The target is an ADP-ribosylation factor from Unionidae, the freshwater mussels, and the sequence may cover just one domain. The site combines a helical patch, neighbouring strands and a loop near the N-terminus.

Target sequence: MGVTCSSKAAISVSTTKLILLGAKGSGKTRLLYSWLLGVSSLVDTISTESFNVEPVQTPDGINLLVWDISGDPSYRTKRRQFFHGTEGIVYIIDTSDPALMQEAKEDLVTILRDRDLLKVPLLLIANTRSSQGALDDYRLKKELNLKSVLRERRWDTVTIAAFDQKEVDTSLEKLQNLLKSTWVA

The binder is a 121-residue nanobody (VHH), which starts as: QVQLVESGGGLVQAGGSLRLSCAASGFTDNKYHVHWYRQAPGKEREWVAAILSDKGYTHYADSVKGRFTISRDNAKNTVYLQMNSLKPEDTAVYYCNVWYVDPGYTLLIYWGQGTQVTVSS

Computed backbone of the complex, before any changes:
């Protein structure tokens, strides 16, 4: 039987699977909804108990299906069930807290060894709580030894200070460009 | 079968109000995002407002902030666009657009057929 045309319903849309990782309190879920809705006056971010899945469209029209996976240490043994088929990783780090920075350093090494994430491109986001405490890309690269740790995959970094709208937009632009670079033969 | 039915359009004088409705049927849950778009003759389609159905978060284009309010009634599976202080520049066909990630994690995008809004000066 033919499909009715009264609603002009679309058929299923091809998506690019993205995982969004970061420690509890890193700003991970706030970033997701800033991509969806723009940086908003919403004061409280949604706490991620297990995961959120949201569609995000990039400026060039790439449809991402973003898996925002809990950053709670107790959830770490459950994360890998979501890794299969991943085409991109966003890792967000709260660089204003040395303990969160150290946690992120250790976690990043762990996820980069996962068989399902080998060669998957990675965008590192340095999240600062205020413009006065901003960590720049240079310090992030040095503290995490990024050139060595990431040497066998495509990667990029971006700093977001206090969820500035332009920097949030830049993060999505860098993400789409990073993804496109893996699609070119 | 999913269907979107827009209603509430019509002719109104500048400064007046209209409420558009987007009735969504055929969804198995209320975890869908609803957007309103509009298109005036000879212009590109323009995003107007959005609501995340599950969470209730809203966002508006600058041109309509303070005048338009998007809301939903989950019991009726209906999203409303309340349009106040209407201007001739608001004249357009208004489209309901739904983004739905189903339980199998497939992205489905739906468009309604549109409802005409005409604002006379």
């Amino acid at each position: 039987m033919g499909v009715t045309c009264s609603s002009k319903a679309a058929i299923s849309v091809s998506t690019t699977k993205l995982i969004l990782l970061g420690a509890k309190g890193s700003g991970k879920t706030r970033l997701l909804y800033s991509w969806l809705l723009g940086v908003s006056s919403l004061v409280d971010t949604i706490s991620t108990e297990s995961f959120n899945v949201e569609p995000v469209q990039t400026p060039d029209g790439i449809n991402l299906l973003v898996w925002d996976i809990s950053g709670d240490p107790s959830y770490r043994t459950k994360r890998r069930q979501f890794f299969h088929g991943t085409e991109g990783i966003v890792y967000i780090i709260d660089t204003s807290d040395p303990a969160l920075m150290q946690e992120a350093k250790e976690d990043l090494v762990t996820i980069l060894r996962d068989r399902d994430l080998l060669k998957v491109p990675l965008l590192l986001i340095a999240n600062t709580r205020s413009s006065q405490g901003a960590l720049d890309d240079y310090r992030l690269k040095k503290e995490l030894n990024l050139k060595s740790v990431l040497r066998e995959r495509r990667w990029d970094t971006v700093t977001i200070a206090a969820f500035d709208q332009k920097e949030v937009d830049t993060s999505l632009e860098k993400l789409q460009n990073l993804l496109k670079s893996t699609w070119v033969a | 079968q999913v269907q979107l039915v827009e209603s509430g359009g019509g002719l109104v004088q500048a400064g007046g109000s209209l409420r558009l409705s987007c009735a969504a049927s055929g969804f198995t849950d209320n975890k869908y995002h609803v957007h309103w778009y509009r298109q005036a003759p000879g212009k590109e389609r323009e995003w107007v407002a959005a609501i995340l159905s599950d969470k209730g978060y809203t966002h508006y284009a600058d041109s309509v902030k303070g005048r338009f309010t998007i809301s939903r009634d989950n019991a009726k599976n209906t999203v409303y666009l309340q349009m106040n202080s209407l201007k001739p520049e608001d004249t357009a066909v208004y489209y309901c657009n739904v983004w739905y990630v189903d339980p199998g994690y497939t992205l489905l995008i739906y468009w309604g057929q549109g409802t005409q809004v005409t604002v006379s000066s």

Numbering is sequential along each chain, without an antibody numbering scheme. The structures and binding outcomes here all come from a model, and none has been measured.

At the start, the binder's CDR2 faces target Y33 and L37 on the helix, and its CDR1 residue H33 meets target L36, E54 and P55. CDR3 lies across the strands and reaches the loop around target V13. Each variant is compared with the baseline, meaning the best design so far.

## Variant 1: Y57L and Y110I

Applied to the starting design, Y57L with Y110I is predicted to favor binding. In CDR2, binder Y57 lies against target Y33, L37 and L42, while the smaller leucine touches L37 and V43. In CDR3, binder Y110 only grazes target A9 and A10, whereas isoleucine settles against A10. Compact aliphatic side chains may suit these nonpolar spots, though neither substitution is tested alone. Both enter the baseline.

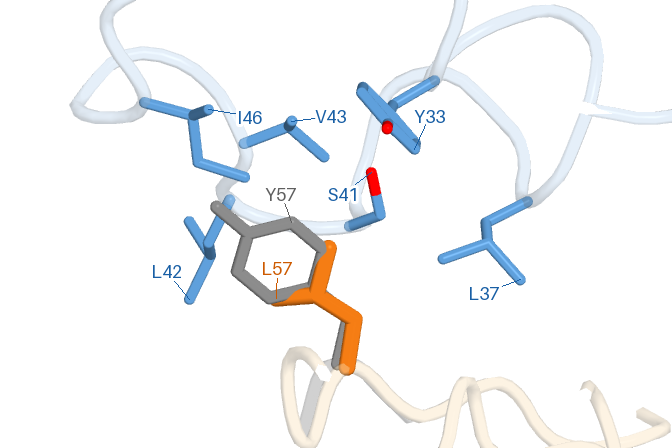
Y57L near target Y33, L37, L42 and V43, with the old side chain gray, the new one orange and target residues blue. Each close-up shows one of several predicted models, with close polar atoms joined by dashes; the text goes by what most predictions agree on, which may be fewer bonds.

## Variant 2: L108A

Against the target, L108A makes for a worse predicted binder. Binder L108 in CDR3 rests on target S12, but alanine only brushes A10, I11 and S12. A methyl group probably buries too little surface against this loop. The baseline keeps leucine.

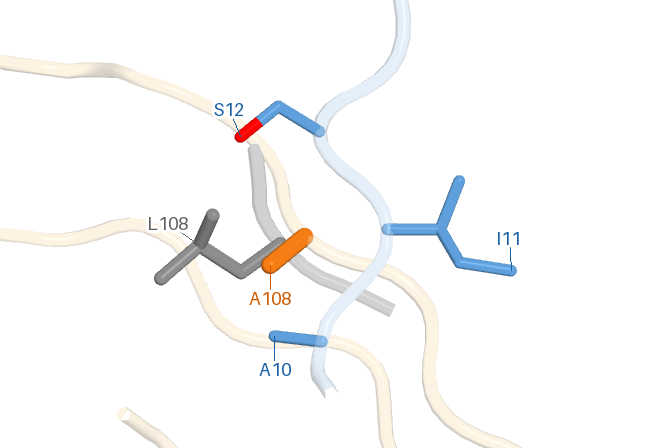
L108A beside target A10, I11 and S12.

## Variant 3: V101W and I109Y

For V101W with I109Y, the predicted binding outlook is strongly negative. In the baseline's CDR3, V101 sits on target P55 and L65, while I109 touches target V13 and makes a backbone-to-backbone hydrogen bond with I11. The variant has no reliable docked position. Either large aromatic could crowd a space that suits a branched aliphatic residue, and neither is kept.

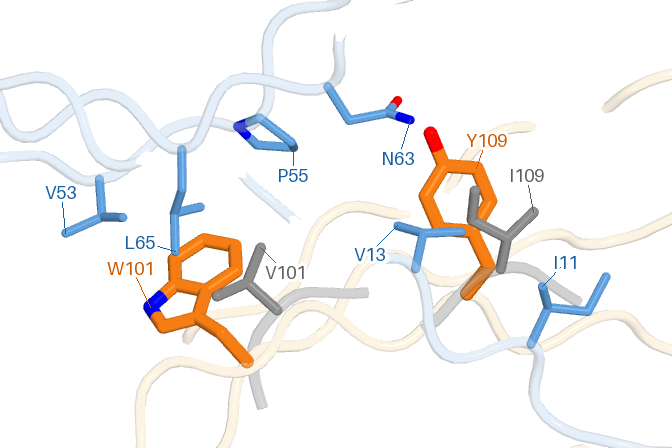
V101W and I109Y with target I11, V13, P55 and L65.

## Variant 4: L52V and Y105I

In this model, L52V with Y105I appears to leave the binder far worse at binding the target. Valine at CDR2 position 52 still touches target Y33 and L37. In CDR3, binder Y105 spans target V53 and W67, but isoleucine reaches only W67.

Binder K55 also loses its hydrogen bond to target Y33 and its salt bridge with E54, gaining a hydrogen bond to N52. Reduced packing and this polar rearrangement could both contribute. The baseline stands.

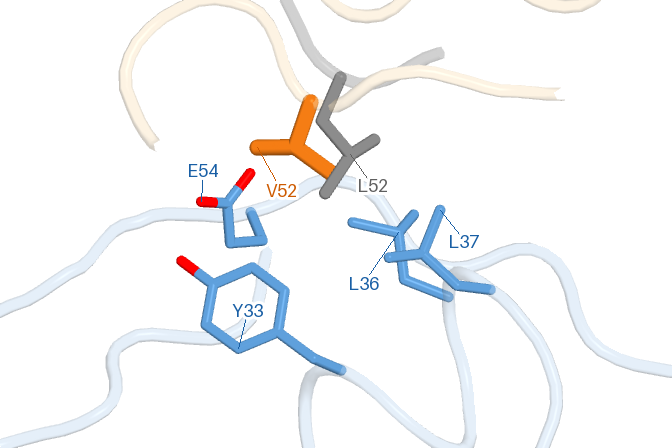
L52V near target Y33, L36, L37 and E54.

## Variant 5: Y105M

Applied to the baseline, Y105M is predicted to disfavor binding. Methionine still contacts target V53 and W67, although binder K55 loses its hydrogen bond to target Y33. This substitution stands alone, so tyrosine itself seems to matter, perhaps because a rigid ring covers the tryptophan better than a flexible chain does. Y105 stays.

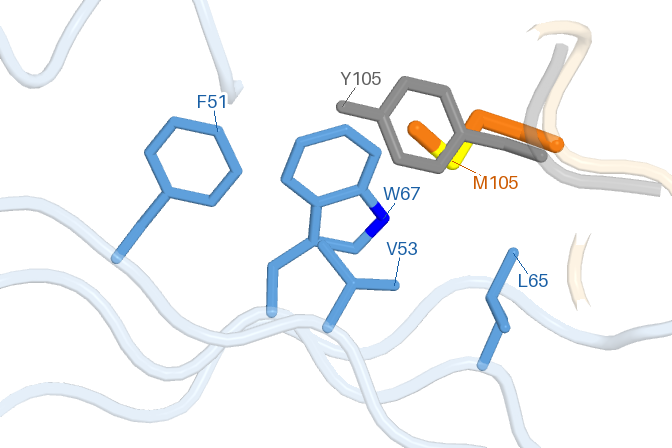
Y105M with target F51, V53, L65 and W67.

## Variant 6: A50L and L52I

Together, A50L and L52I make for a better binder in the prediction. Binder A50 has no consistent target contact, but leucine there reaches target L37. Isoleucine at 52 keeps target Y33 and L37 and adds L36, while binder L107 loses contact with target N63. Fuller hydrophobic coverage of the helix plausibly explains the gain, which belongs to the pair. Both CDR2 substitutions are carried forward.

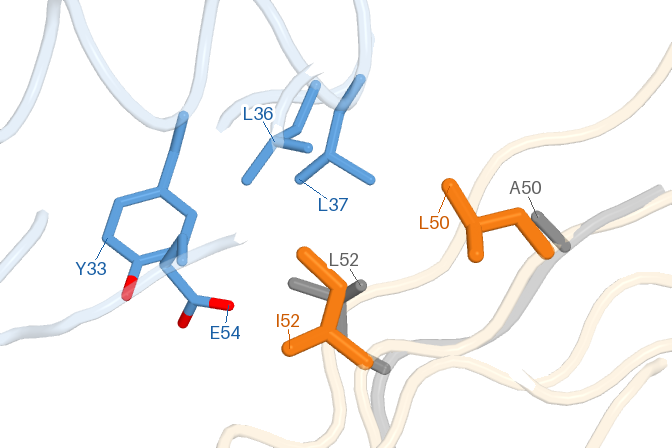
A50L and L52I beside target Y33, L36 and L37.

## Variant 7: W99R

The modelled binding outlook for W99R is negative. Binder W99 in CDR3 lies over target P55, Q57 and N63. With arginine, the nanobody docks differently: R99 rests on target Y33, hydrogen-bonds to Y33 and N52, and forms a salt bridge with E54. These polar contacts apparently do not make up for the original arrangement, with its broad indole ring on the strands. W99 is retained.

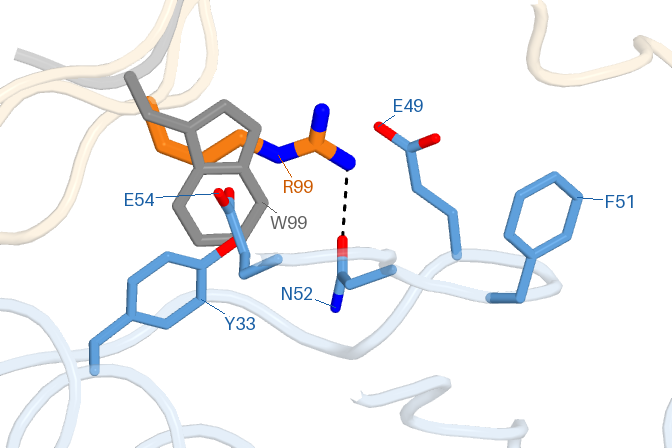
W99R near target Y33, N52 and E54, with the old binder laid onto the new pose.

## Variant 8: T58I

In this model, T58I appears to leave the binder no better or worse at binding. Binder T58 in CDR2 only skims target L37 and S41, and isoleucine likewise skims L37. Extra hydrophobic surface probably has little to bury against here. The baseline keeps threonine.

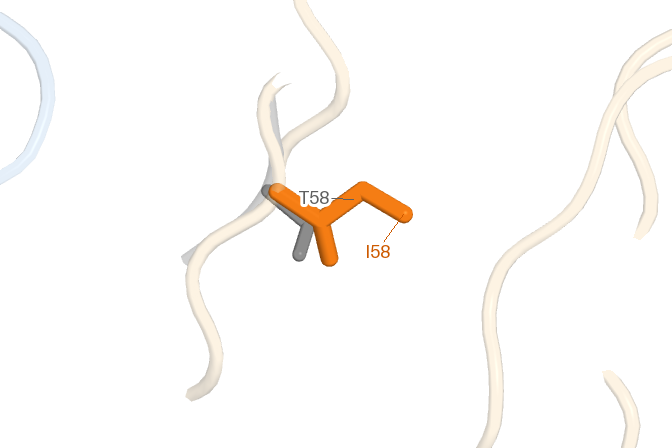
T58I, with no target residue close enough to be drawn.

## Variant 9: L50I and L107P

Applied to the baseline, L50I with L107P is predicted to strongly disfavor binding. Binder L50 normally touches target L37. Binder L107 in CDR3 contacts target V13, T15 and P55, and its backbone hydrogen-bonds to that of V13.

The model cannot place this variant with confidence. Proline lacks a backbone NH and restricts the chain, so it could disrupt that pairing, though L50I may contribute too. Both are dropped.

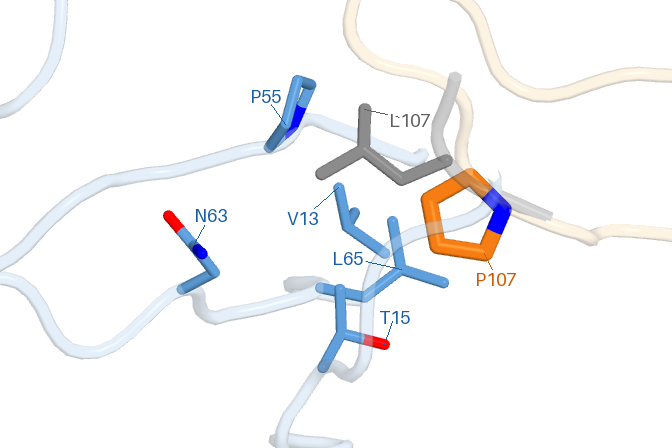
L107P near target V13, T15 and P55.

## Variant 10: Y105F and L107E

Against the target, Y105F with L107E makes for a much worse predicted binder. No dependable complex emerges, so the new contacts are unknown. Phenylalanine keeps the ring that binder Y105 lays on target V53 and W67, losing only the hydroxyl. Glutamate puts a charge where binder L107 meets the largely nonpolar target V13, T15 and P55. That looks like the harsher change, but the pair cannot establish it. Neither is kept.

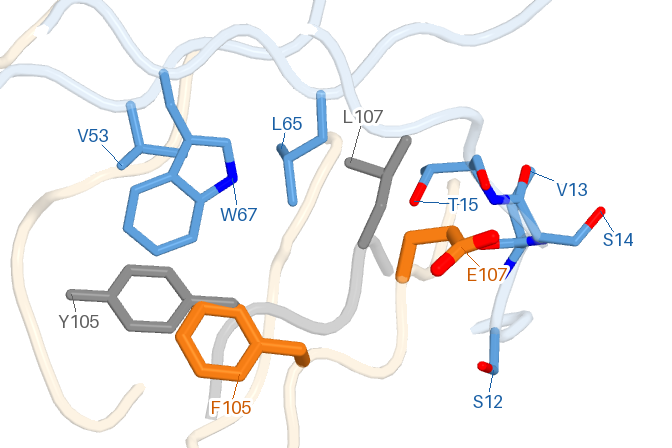
Y105F and L107E near target V13, T15, V53 and W67, with the variant laid onto the earlier design's pose.

## Variant 11: I52Y and L108R

For I52Y with L108R, the computed binding outlook is strongly negative. Binder I52 fits against target Y33, L36 and L37, and binder L108 rests on target S12, but the variant finds no convincing pose. Tyrosine may be too bulky for the helical patch, and arginine may be a poor replacement for leucine's nonpolar surface. The baseline is unchanged.

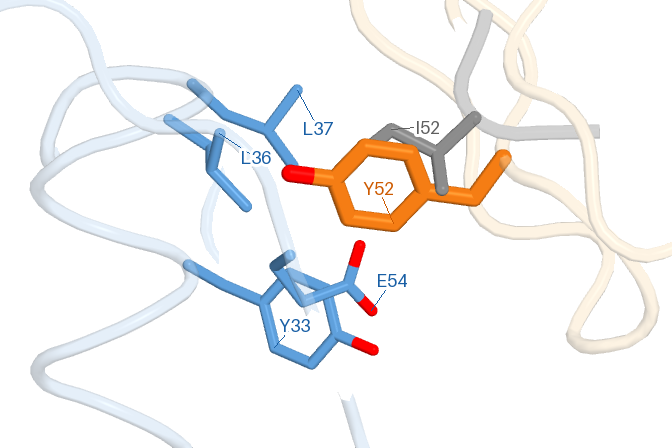
I52Y beside target Y33, L36 and L37.

## Variant 12: H33Y and T106E

In this model, H33Y with T106E appears to leave the binder worse at binding. Tyrosine at binder position 33 keeps histidine's hydrogen bond to target E54 and its contact with P55, and leans on E54 while losing L36. CDR3 position 106 only grazes target S12 with either residue.

Binder K31 gains a salt bridge with target E54 and a hydrogen bond to the V53 backbone, and framework Q113 meets target K8. However, binder L50, I52 and W99 lose target L37, L36 and N63, respectively. The lost packing seems to outweigh the gains, and both substitutions are discarded.

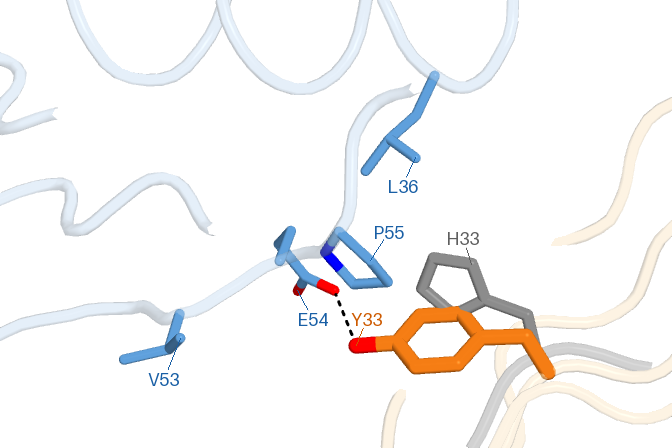
H33Y with target L36, V53, E54 and P55.

## Variant 13: L50I and K55E

Applied to the baseline, L50I with K55E is expected to disfavor binding. Binder I50 still touches target L37. Binder K55 in CDR2 lies on target Y33, hydrogen-bonds to Y33 and N52, and forms a salt bridge with E54, whereas glutamate holds no lasting contact.

Binder L57 also loses target Y33, and binder H59 loses its hydrogen bond to the target L37 backbone. Binder L107 regains target N63, and binder D54 no longer sits close to the like-charged target E54. Reversing the charge at 55 is the likelier cause, though it is not isolated. Neither substitution stays.

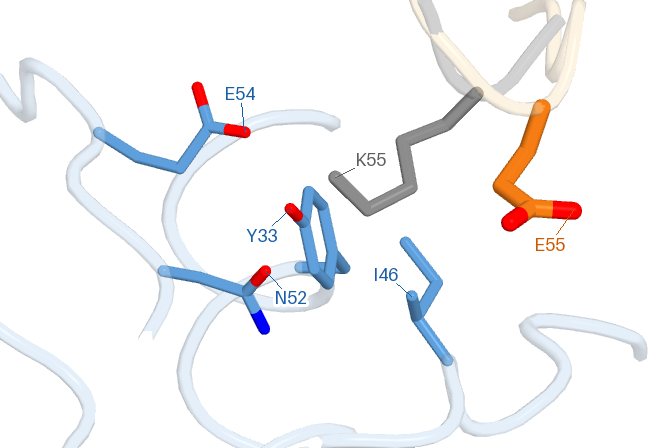
K55E near target Y33, N52 and E54.

## Variant 14: Y105I and L108V

Together, Y105I and L108V make for a far worse binder in the prediction. Both shorten CDR3 side chains, one lying on target V53 and W67 and the other on target S12, and no trustworthy pose results. This agrees with the separate losses from Y105M and L108A, without showing which position matters more. The baseline holds.

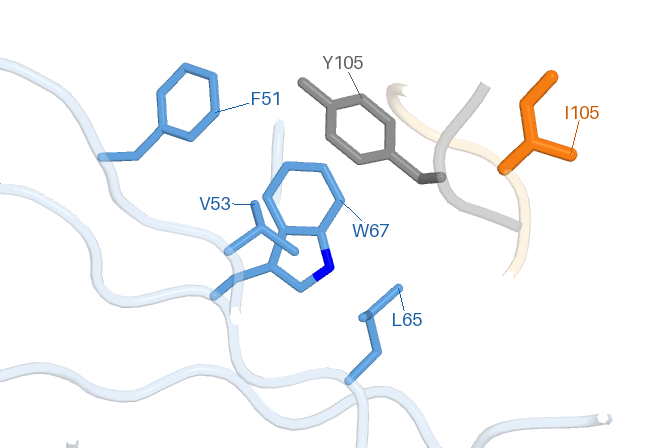
Y105I near target V53 and W67, with the variant laid onto the earlier design's pose.

## Variant 15: L57I and Y105S

The predicted binding outlook for L57I with Y105S is strongly negative. In the baseline, binder L57 contacts target Y33 and L37, and binder Y105 covers target V53 and W67. The variant cannot be docked with confidence. Serine offers almost no surface for that hydrophobic patch, making it the more obvious suspect, but altered branching at 57 could also matter. Both are left behind.

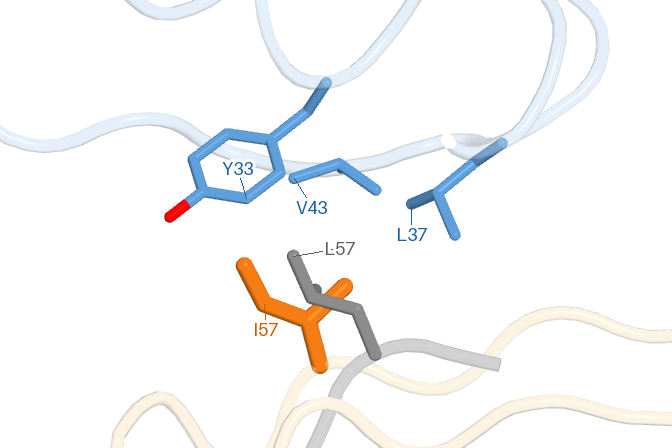
L57I beside target Y33, L37 and V43.

## Variant 16: T58V

In this model, T58V appears to leave binding about the same. Valine is close to threonine in shape and makes the same glancing contact with target L37 and S41. As with T58I, the binder seems indifferent to losing this hydroxyl. T58 remains.

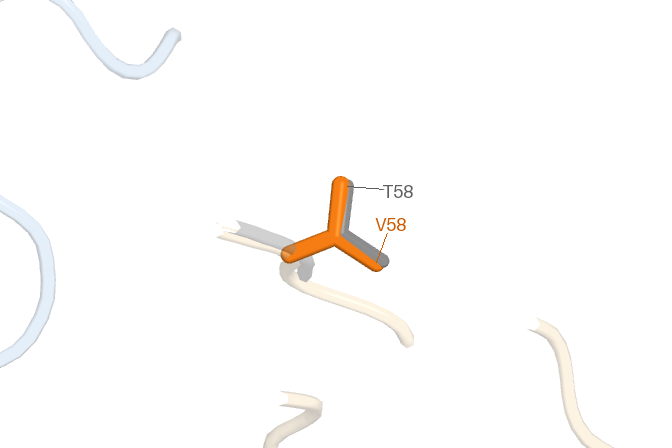
T58V, with no target residue near enough to be shown.

## Variant 17: H59K

Applied to the baseline, H59K is predicted to favor binding. Binder H59 in CDR2 touches target L37 and hydrogen-bonds to its backbone and to S41. Lysine keeps the L37 contact without those hydrogen bonds, so the contacts do not explain the improvement. H59K is carried forward.

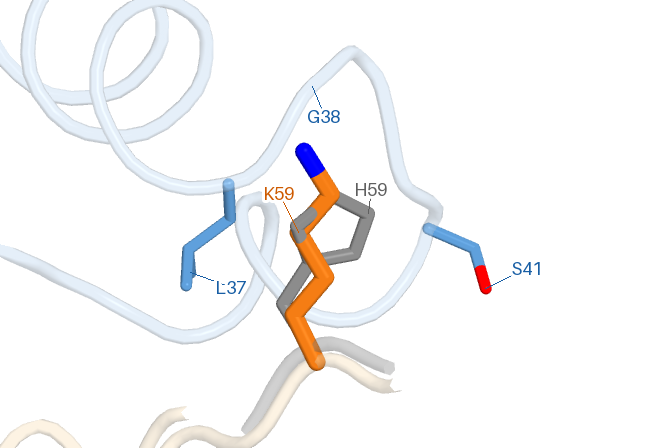
H59K near target L37, G38 and S41.

## The resulting design

Variant 17 is the best overall, carrying A50L, L52I, Y57L, H59K and Y110I. It is predicted to bind far better than the starting design, and its interface is modelled with confidence.

Final sequence: QVQLVESGGGLVQAGGSLRLSCAASGFTDNKYHVHWYRQAPGKEREWVALIISDKGLTKYADSVKGRFTISRDNAKNTVYLQMNSLKPEDTAVYYCNVWYVDPGYTLLIIWGQGTQVTVSS

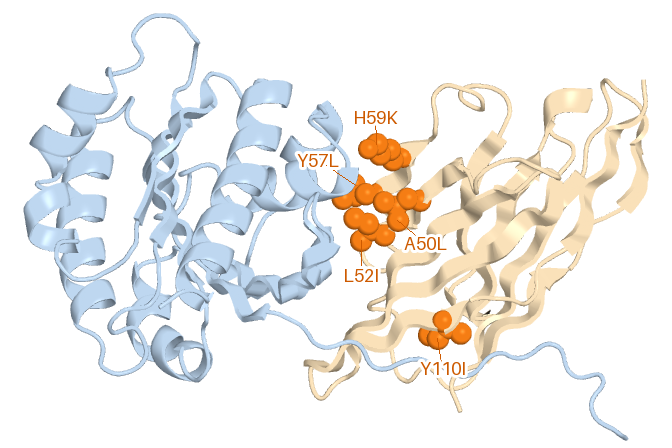
The whole final complex, with the target pale blue, the binder pale orange and side chains that differ from the start as orange spheres.

## What this target wants

On the target's Y33, L36 and L37 patch, the predictions favor medium-sized aliphatic residues: binder L50, I52 and L57, with K59 alongside. Around target E54, they favor keeping binder H33 as a hydrogen-bond partner and K55 as a positive charge. Binder position 58 is peripheral and tolerates threonine, valine or isoleucine.

Across the strands, the favored binder has a broad W99 and a compact V101 on target P55, with Y105 covering target V53 and W67. Along the N-terminal loop, it has aliphatic residues at 107 through 110, with L107 and I109 pairing their backbones with target V13 and I11.

The clearest things to avoid, each predicted to weaken binding by itself, are arginine at binder 99, methionine at 105 and alanine at 108. Paired substitutions also argue, less directly, against large aromatics at 52, 101 or 109, a negative charge at 55, and proline or glutamate at 107. New polar contacts do not reliably improve predicted binding here, particularly when hydrophobic packing is lost along the way.